User: The target is a nucleotide-diphospho-sugar transferase domain-containing protein from Hypocreomycetidae.

Target sequence: MIHGYDYRLVRAPNYNDRHGTWVKVPMIKEALKSHDVVVFLDADAEFVHPHLPLEWLMSFWNITPRTLVAMAEDPDESYNKDDKGRLLWNTGFIIAQQSNRTQEMFDAWENCPTGDRYPGCDRWLKEWAHEQAAFGYHLRYDYNGPEELRTIPCDQGNGAPYIGNNKCRGVFVRHHWWEKDRTIRSLYDSILNLFVRRLYGQFHGEKSRYFLDASKYQYPIHDLVV

Starting nanobody, numbered sequentially along the chain: QVQLVESGGGLVQAGDSLRLSCAASGRPFDNSLMGWFRQALGKEREFVAVIFYYGGRKYYTDSVKGRFTISRDNAKNTVYLQMNSLKPEDTAVYYCARADDVSHGMPPHPLLIDYWGQGTQVTVSS

Predicted complex (target, then binder):
Amino acid sequence: MIHGYDYRLVRAPNYNDRHGTWVKVPMIKEALKSHDVVVFLDADAEFVHPHLPLEWLMSFWNITPRTLVAMAEDPDESYNKDDKGRLLWNTGFIIAQQSNRTQEMFDAWENCPTGDRYPGCDRWLKEWAHEQAAFGYHLRYDYNGPEELRTIPCDQGNGAPYIGNNKCRGVFVRHHWWEKDRTIRSLYDSILNLFVRRLYGQFHGEKSRYFLDASKYQYPIHDLVV
Amino acid sequence: QVQLVESGGGLVQAGDSLRLSCAASGRPFDNSLMGWFRQALGKEREFVAVIFYYGGRKYYTDSVKGRFTISRDNAKNTVYLQMNSLKPEDTAVYYCARADDVSHGMPPHPLLIDYWGQGTQVTVSS
């Protein structure tokens, strides 16, 4: 255990009607009911400096008590922009803070594909970028009060140094998009050798203990990274 | 087993058009993309155009926007690249590419690609 936070791993379910990454929306919403702050990381993402307290990073990124979520920008490319030309935010790293408004936003996000509030959001059930595009095309234009959404620079919270894009080096949070064993190796290099070998062995030896089969439940898992 | 077979390359003059075809075998996945990359002599392989399986959204590198059009025929499992107003700078080997399970935010990068075709030469003379 590092920093005394709760850690949980969630296996993406096999949904019939949508891409499995949608599971993060109801899971974060549920976890926020029992935690003030929830941090979500995709399986291919990691904190580069795990010794830094979460509170330090939140202060550094100007996350205030009014902030609902903070996310990193995607690389500045045409395929990462919405229909208004704004750069999408990557949902592979989310800091969320509990409030009634955050719960409302996550409800709206989960229900975006119904099309009732956001016509055309059903396309994101299966169309690439899925729940990420649903948030970027629709939700962020409603939940945009002062300090409510925080943008983390791509260089700080996305990408990796070896992807050839010097604008998204993953200084604090790194995404290993095509070499996923690098995530484990990078974490290994960031912790004392003795403790990392123990953490690595325990993590992979006990995967079934930390993974829940979401297909057995109508609602997602409660205990996400805080 | 996925196989990708390109056709339609050749020698043309500047201003001409060509249509590349890529016949694919194997099953598509929910978040698969198909596309075209090209490699000019002495350069790295670069992104040209992609089309996603669901929704059919299309993306182009800046240098080909307005000139090239990617499309697909679902019945034939074939992806096309219509190349209009060709320039000498478009001279390259064009590769058909397929990536499955593409992560959000991922650039269309050669390391992302799971399956490549053999390539077809396009040469544009002045």

Model: All structures and binding effects here are computed rather than measured, and they may be mistaken.

User: In the binder's CDR3, G105 makes a backbone hydrogen bond to the target's N80. What does G105P do?

Model: It ranks worse than the starting design. The variant cannot be placed reliably on the target, so its contacts are unknown. Proline restricts the backbone and lacks an amide hydrogen, which may not suit this part of the loop.

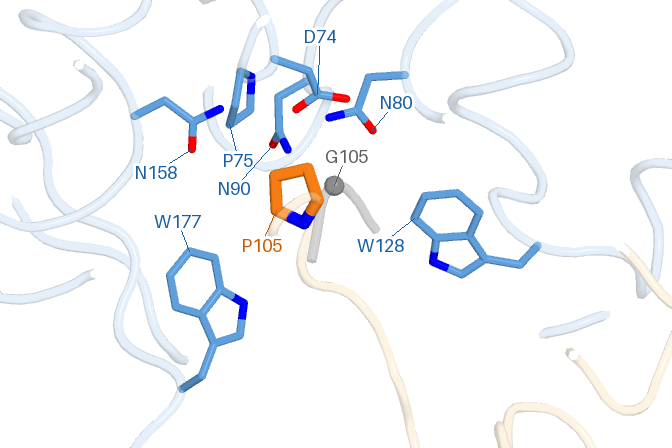
G105P near the target's N80, N90 and W177, with the old side chain gray, the new one orange and target residues blue. Dashes in these pictures mark polar contacts in a single prediction; the discussion ignores those that don't recur across predictions.

User: And G105A, a smaller change to the glycine that bonds with N80?

Model: This too is predicted to bind worse, again without a dependable binding position. Even a methyl group seems unwelcome, perhaps because space is tight or the loop needs a shape that glycine adopts most easily.

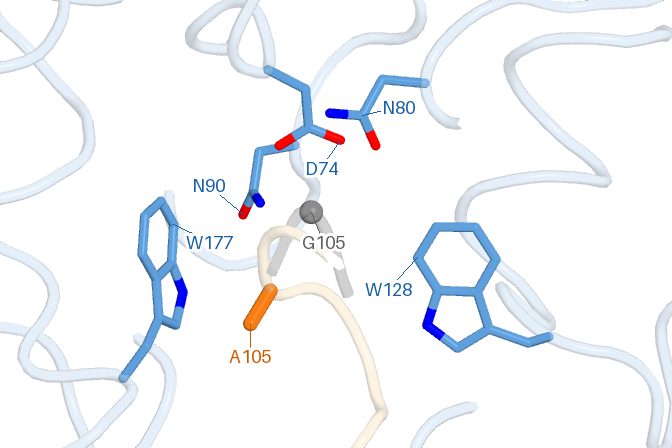
G105A with the target's D74, N80, N90, W128 and W177.

User: Further along CDR3, P108 rests against the target's Y79. How does P108A fare?

Model: It ranks better and becomes the current lead. Alanine keeps the Y79 contact, while the binder's P107 gains contact with Y79 and W128, and its M106 reaches P75. The binder's H104 loses its N90 hydrogen bond and its packing against H130. Removing a rigid ring may let the loop settle closer to the aromatic residues.

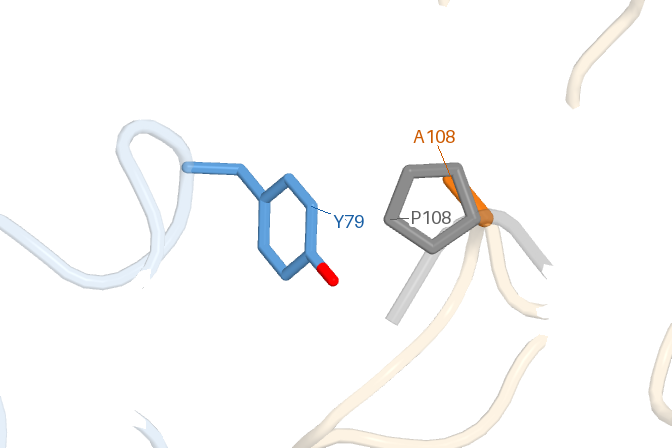
P108A beside the target's Y79.

User: The binder's S103 lies against the target's W177 and hydrogen-bonds to W128 through its backbone. What about S103P?

Model: Predicted binding improves, so the current lead now carries P108A+S103P. Proline preserves both interactions. The binder's H104 recovers its N90 bond and H130 packing, and its D30 forms a salt bridge with K126, although H109 slips away from the target's I163. Proline probably holds this stretch in a suitable shape.

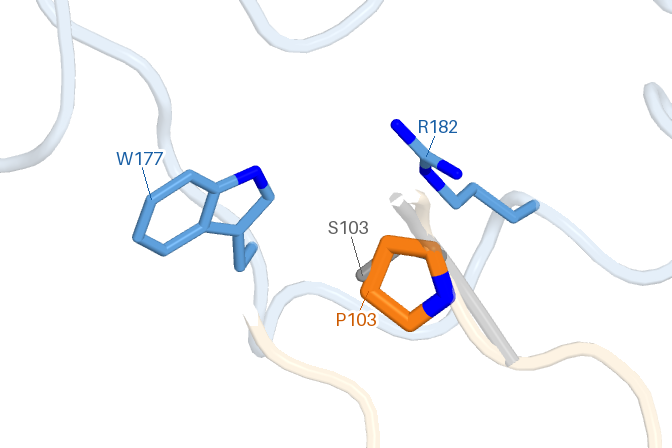
S103P with the target's W177 and R182.

User: In CDR2, F52 sits against the target's W128. What happens with F52Y?

Model: The variant ranks far worse. Tyrosine still meets W128, and the binder's H104 loses its packing against H130. That hardly explains so large a drop, though the added hydroxyl may be costly to bury beside the tryptophan.

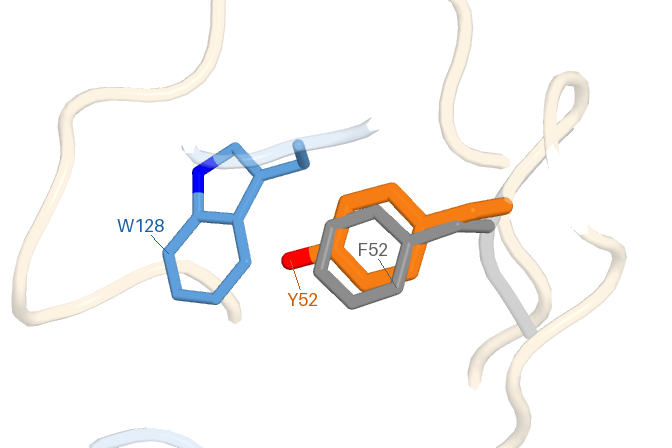
F52Y next to the target's W128.

User: Nearby, the binder's G55 only grazes the target's E127. How does G55T compare?

Model: It is predicted to bind far worse than the current lead. Threonine makes fuller contact with E127, but the binder's R57 loses its W124 contact and its hydrogen bond to the W128 backbone. The salt bridge from D30 to K126 also goes. A branched side chain may distort the CDR2 turn that positions R57.

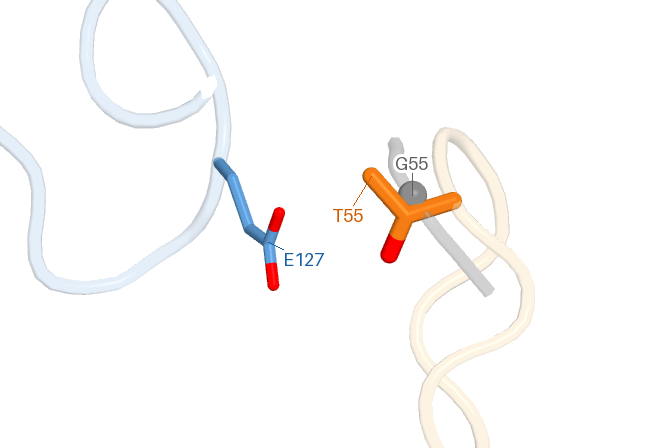
G55T beside the target's E127.

User: The binder's Y54 touches the target's K126 and E127, and its V102 touches W128. What does Y54W+V102K do?

Model: The pair ranks far worse, and no trustworthy arrangement of the complex emerges. Tryptophan adds bulk, while lysine brings a charge to a nonpolar contact. Either could be responsible.

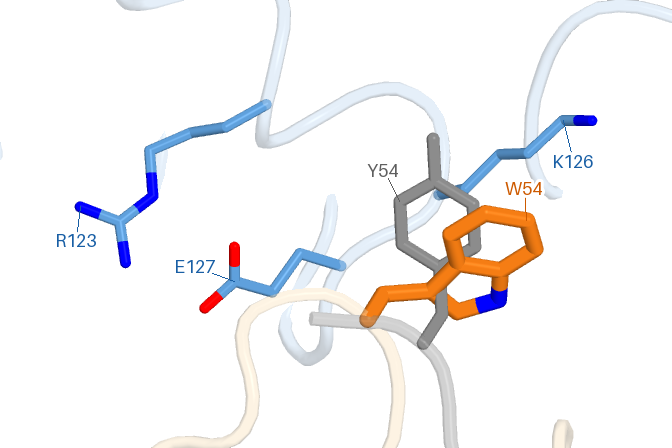
Y54W with the target's R123, K126 and E127.

User: In CDR3, L112 leans on the target's W177 and W178. What about L112P?

Model: Predicted binding is worse. Proline keeps W178 but loses W177. The binder's M106 shifts from W177 to Y79, and G105 loses its N80 bond. New backbone hydrogen bonds form elsewhere, yet leucine's longer nonpolar side chain seems to support the loop better.

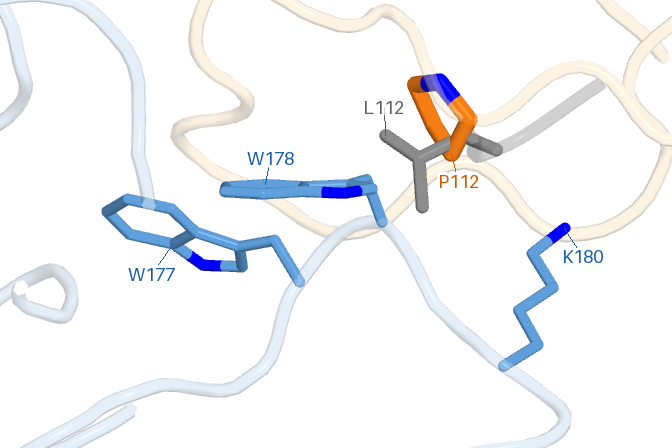
L112P with the target's W177, W178 and K180.

User: The binder's P103 contacts W177 and bonds to W128, while its G105 bonds to N80. How does P103A+G105K fare?

Model: This variant ranks far worse. Alanine only brushes the target's H19 and W128, and lysine lies against W177 without the N80 bond. The binder's H104 gains a hydrogen bond to E131 but loses its W128 contact and its bond to the A129 backbone. The loop appears to rearrange, which fits the earlier results at both positions, though the replacements' effects cannot be separated.

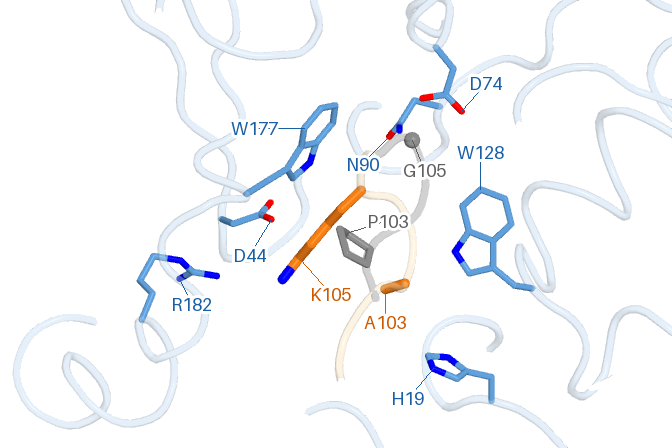
P103A+G105K among target residues including H19, D74, W128 and W177.

User: Returning to the binder's L112, against W177 and W178, what does L112E do?

Model: It is predicted to bind far worse. Glutamate still touches both tryptophans, and even adds a hydrogen bond to the W178 backbone and a salt bridge with the target's K180. However, the binder loses contacts from D30 to K126, Y59 to S78 and H104 to H130. Shielding a charge from water beside these rings may cost more than the new bonds repay.

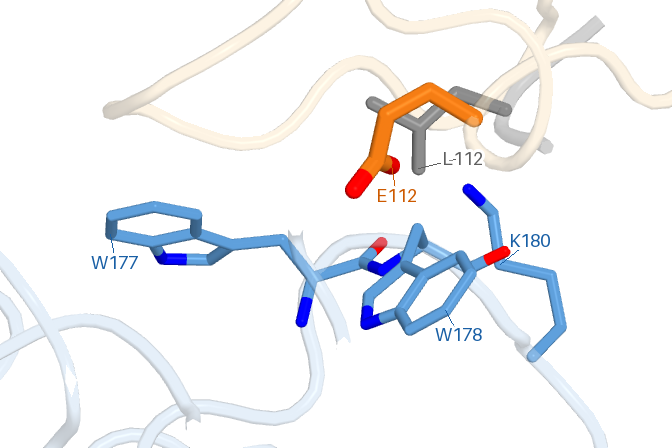
L112E with the target's W177, W178 and K180.

User: The binder's R57 forms a salt bridge with E127, touches W124 and bonds to the W128 backbone, though it sits near the like-charged R123. Its H109 just skims I163. What about R57N+H109Y?

Model: Together they rank far worse. Asparagine offers only a hydrogen bond to E127, while tyrosine rests against I163. Losing arginine's charge and reach is a plausible cause, but neither replacement is tested alone.

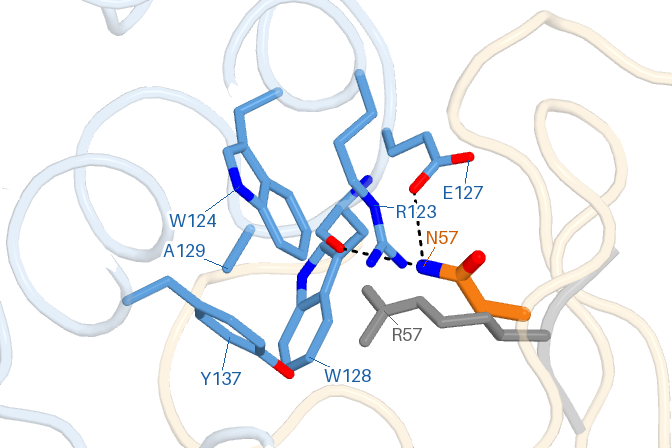
R57N with target residues including R123, W124, E127 and W128.

User: In CDR3, L111 contacts the target's W178, and I113 has no consistent target contact. How does L111Q+I113M compare?

Model: It ranks better, and both replacements join the current lead. Glutamine keeps the W178 contact, and methionine makes no lasting contact with the target. The contacts do not explain the gain or show which replacement provides it.

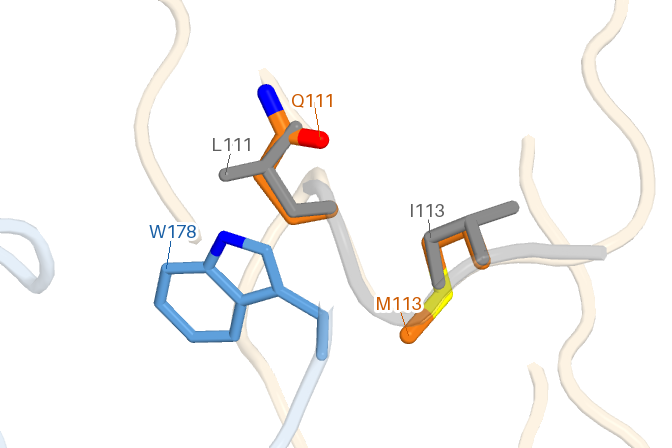
L111Q+I113M with the target's W178.

User: Back at the binder's G105, with its backbone bond to N80, what does G105S do?

Model: The variant is predicted to bind worse than the current lead. Serine retains the N80 bond, adds one to the target's D74 and touches W177, while the binder's H104 trades a backbone bond with W177 for one with Q132. As with the other replacements here, glycine's small size or flexibility seems to matter most.

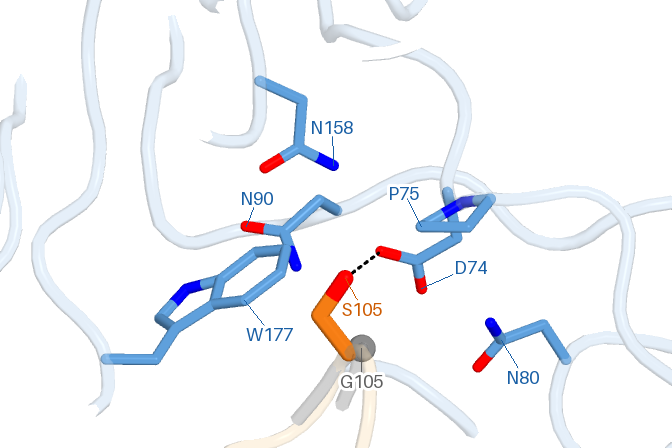
G105S with target residues including D74, N80 and W177.

User: In CDR1, N31 lies against the target's H19. What about N31D?

Model: The ranking is about the same, so the current lead stays. Aspartate only lightly touches H19 and K126. The binder's D30 loses its salt bridge with K126, and H104 its bond to W177, which suggests neither is essential.

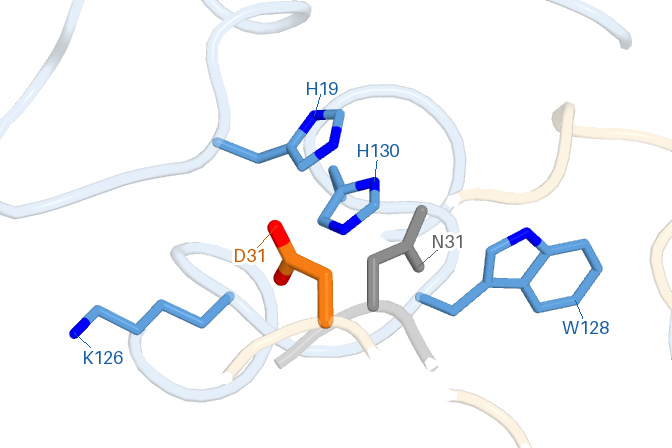
N31D with the target's H19, K126, W128 and H130.

User: The binder's P107 nestles against the target's Y79 and W128. How does P107A fare?

Model: Predicted binding hardly changes, and the replacement is not carried forward. Alanine keeps both contacts and adds a backbone hydrogen bond to Y79. A small nonpolar side chain appears sufficient here.

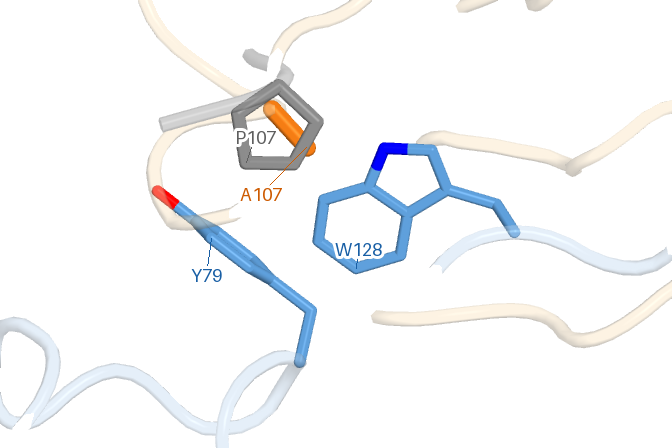
P107A with the target's Y79 and W128.

User: Which design is best overall?

Model: The one carrying S103P+P108A+L111Q+I113M, which ranks far better than the start and has a confidently predicted interface.

Its sequence is: QVQLVESGGGLVQAGDSLRLSCAASGRPFDNSLMGWFRQALGKEREFVAVIFYYGGRKYYTDSVKGRFTISRDNAKNTVYLQMNSLKPEDTAVYYCARADDVPHGMPAHPQLMDYWGQGTQVTVSS

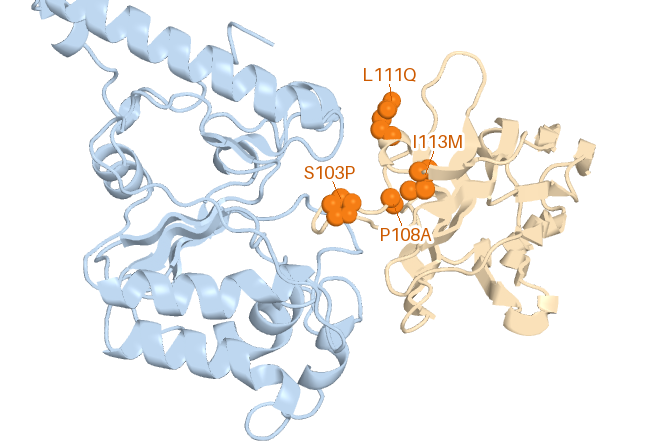
The whole final complex, with the target pale blue, the binder pale orange and side chains that differ from the start as orange spheres.

User: What does this target want from a binder?

Model: The predictions favor a CDR3 fitted to the target's aromatic Y79, W128, W177 and W178. On the binder, that means proline at 103, glycine at 105, alanine over proline at 108, a small nonpolar residue at 107 and leucine at 112. Q111 and M113 are favored as a pair. H104, though never varied, appears central, touching T21, W128, A129, H130 and Q132.

In CDR2, they favor phenylalanine at 52 against W128, glycine at 55 and probably arginine at 57 opposite E127. They disfavor a hydroxyl at 52, branching at 55, every tested side chain at 105, and proline or glutamate at 112. Extra hydrogen bonds and salt bridges alone do not ensure better predicted binding.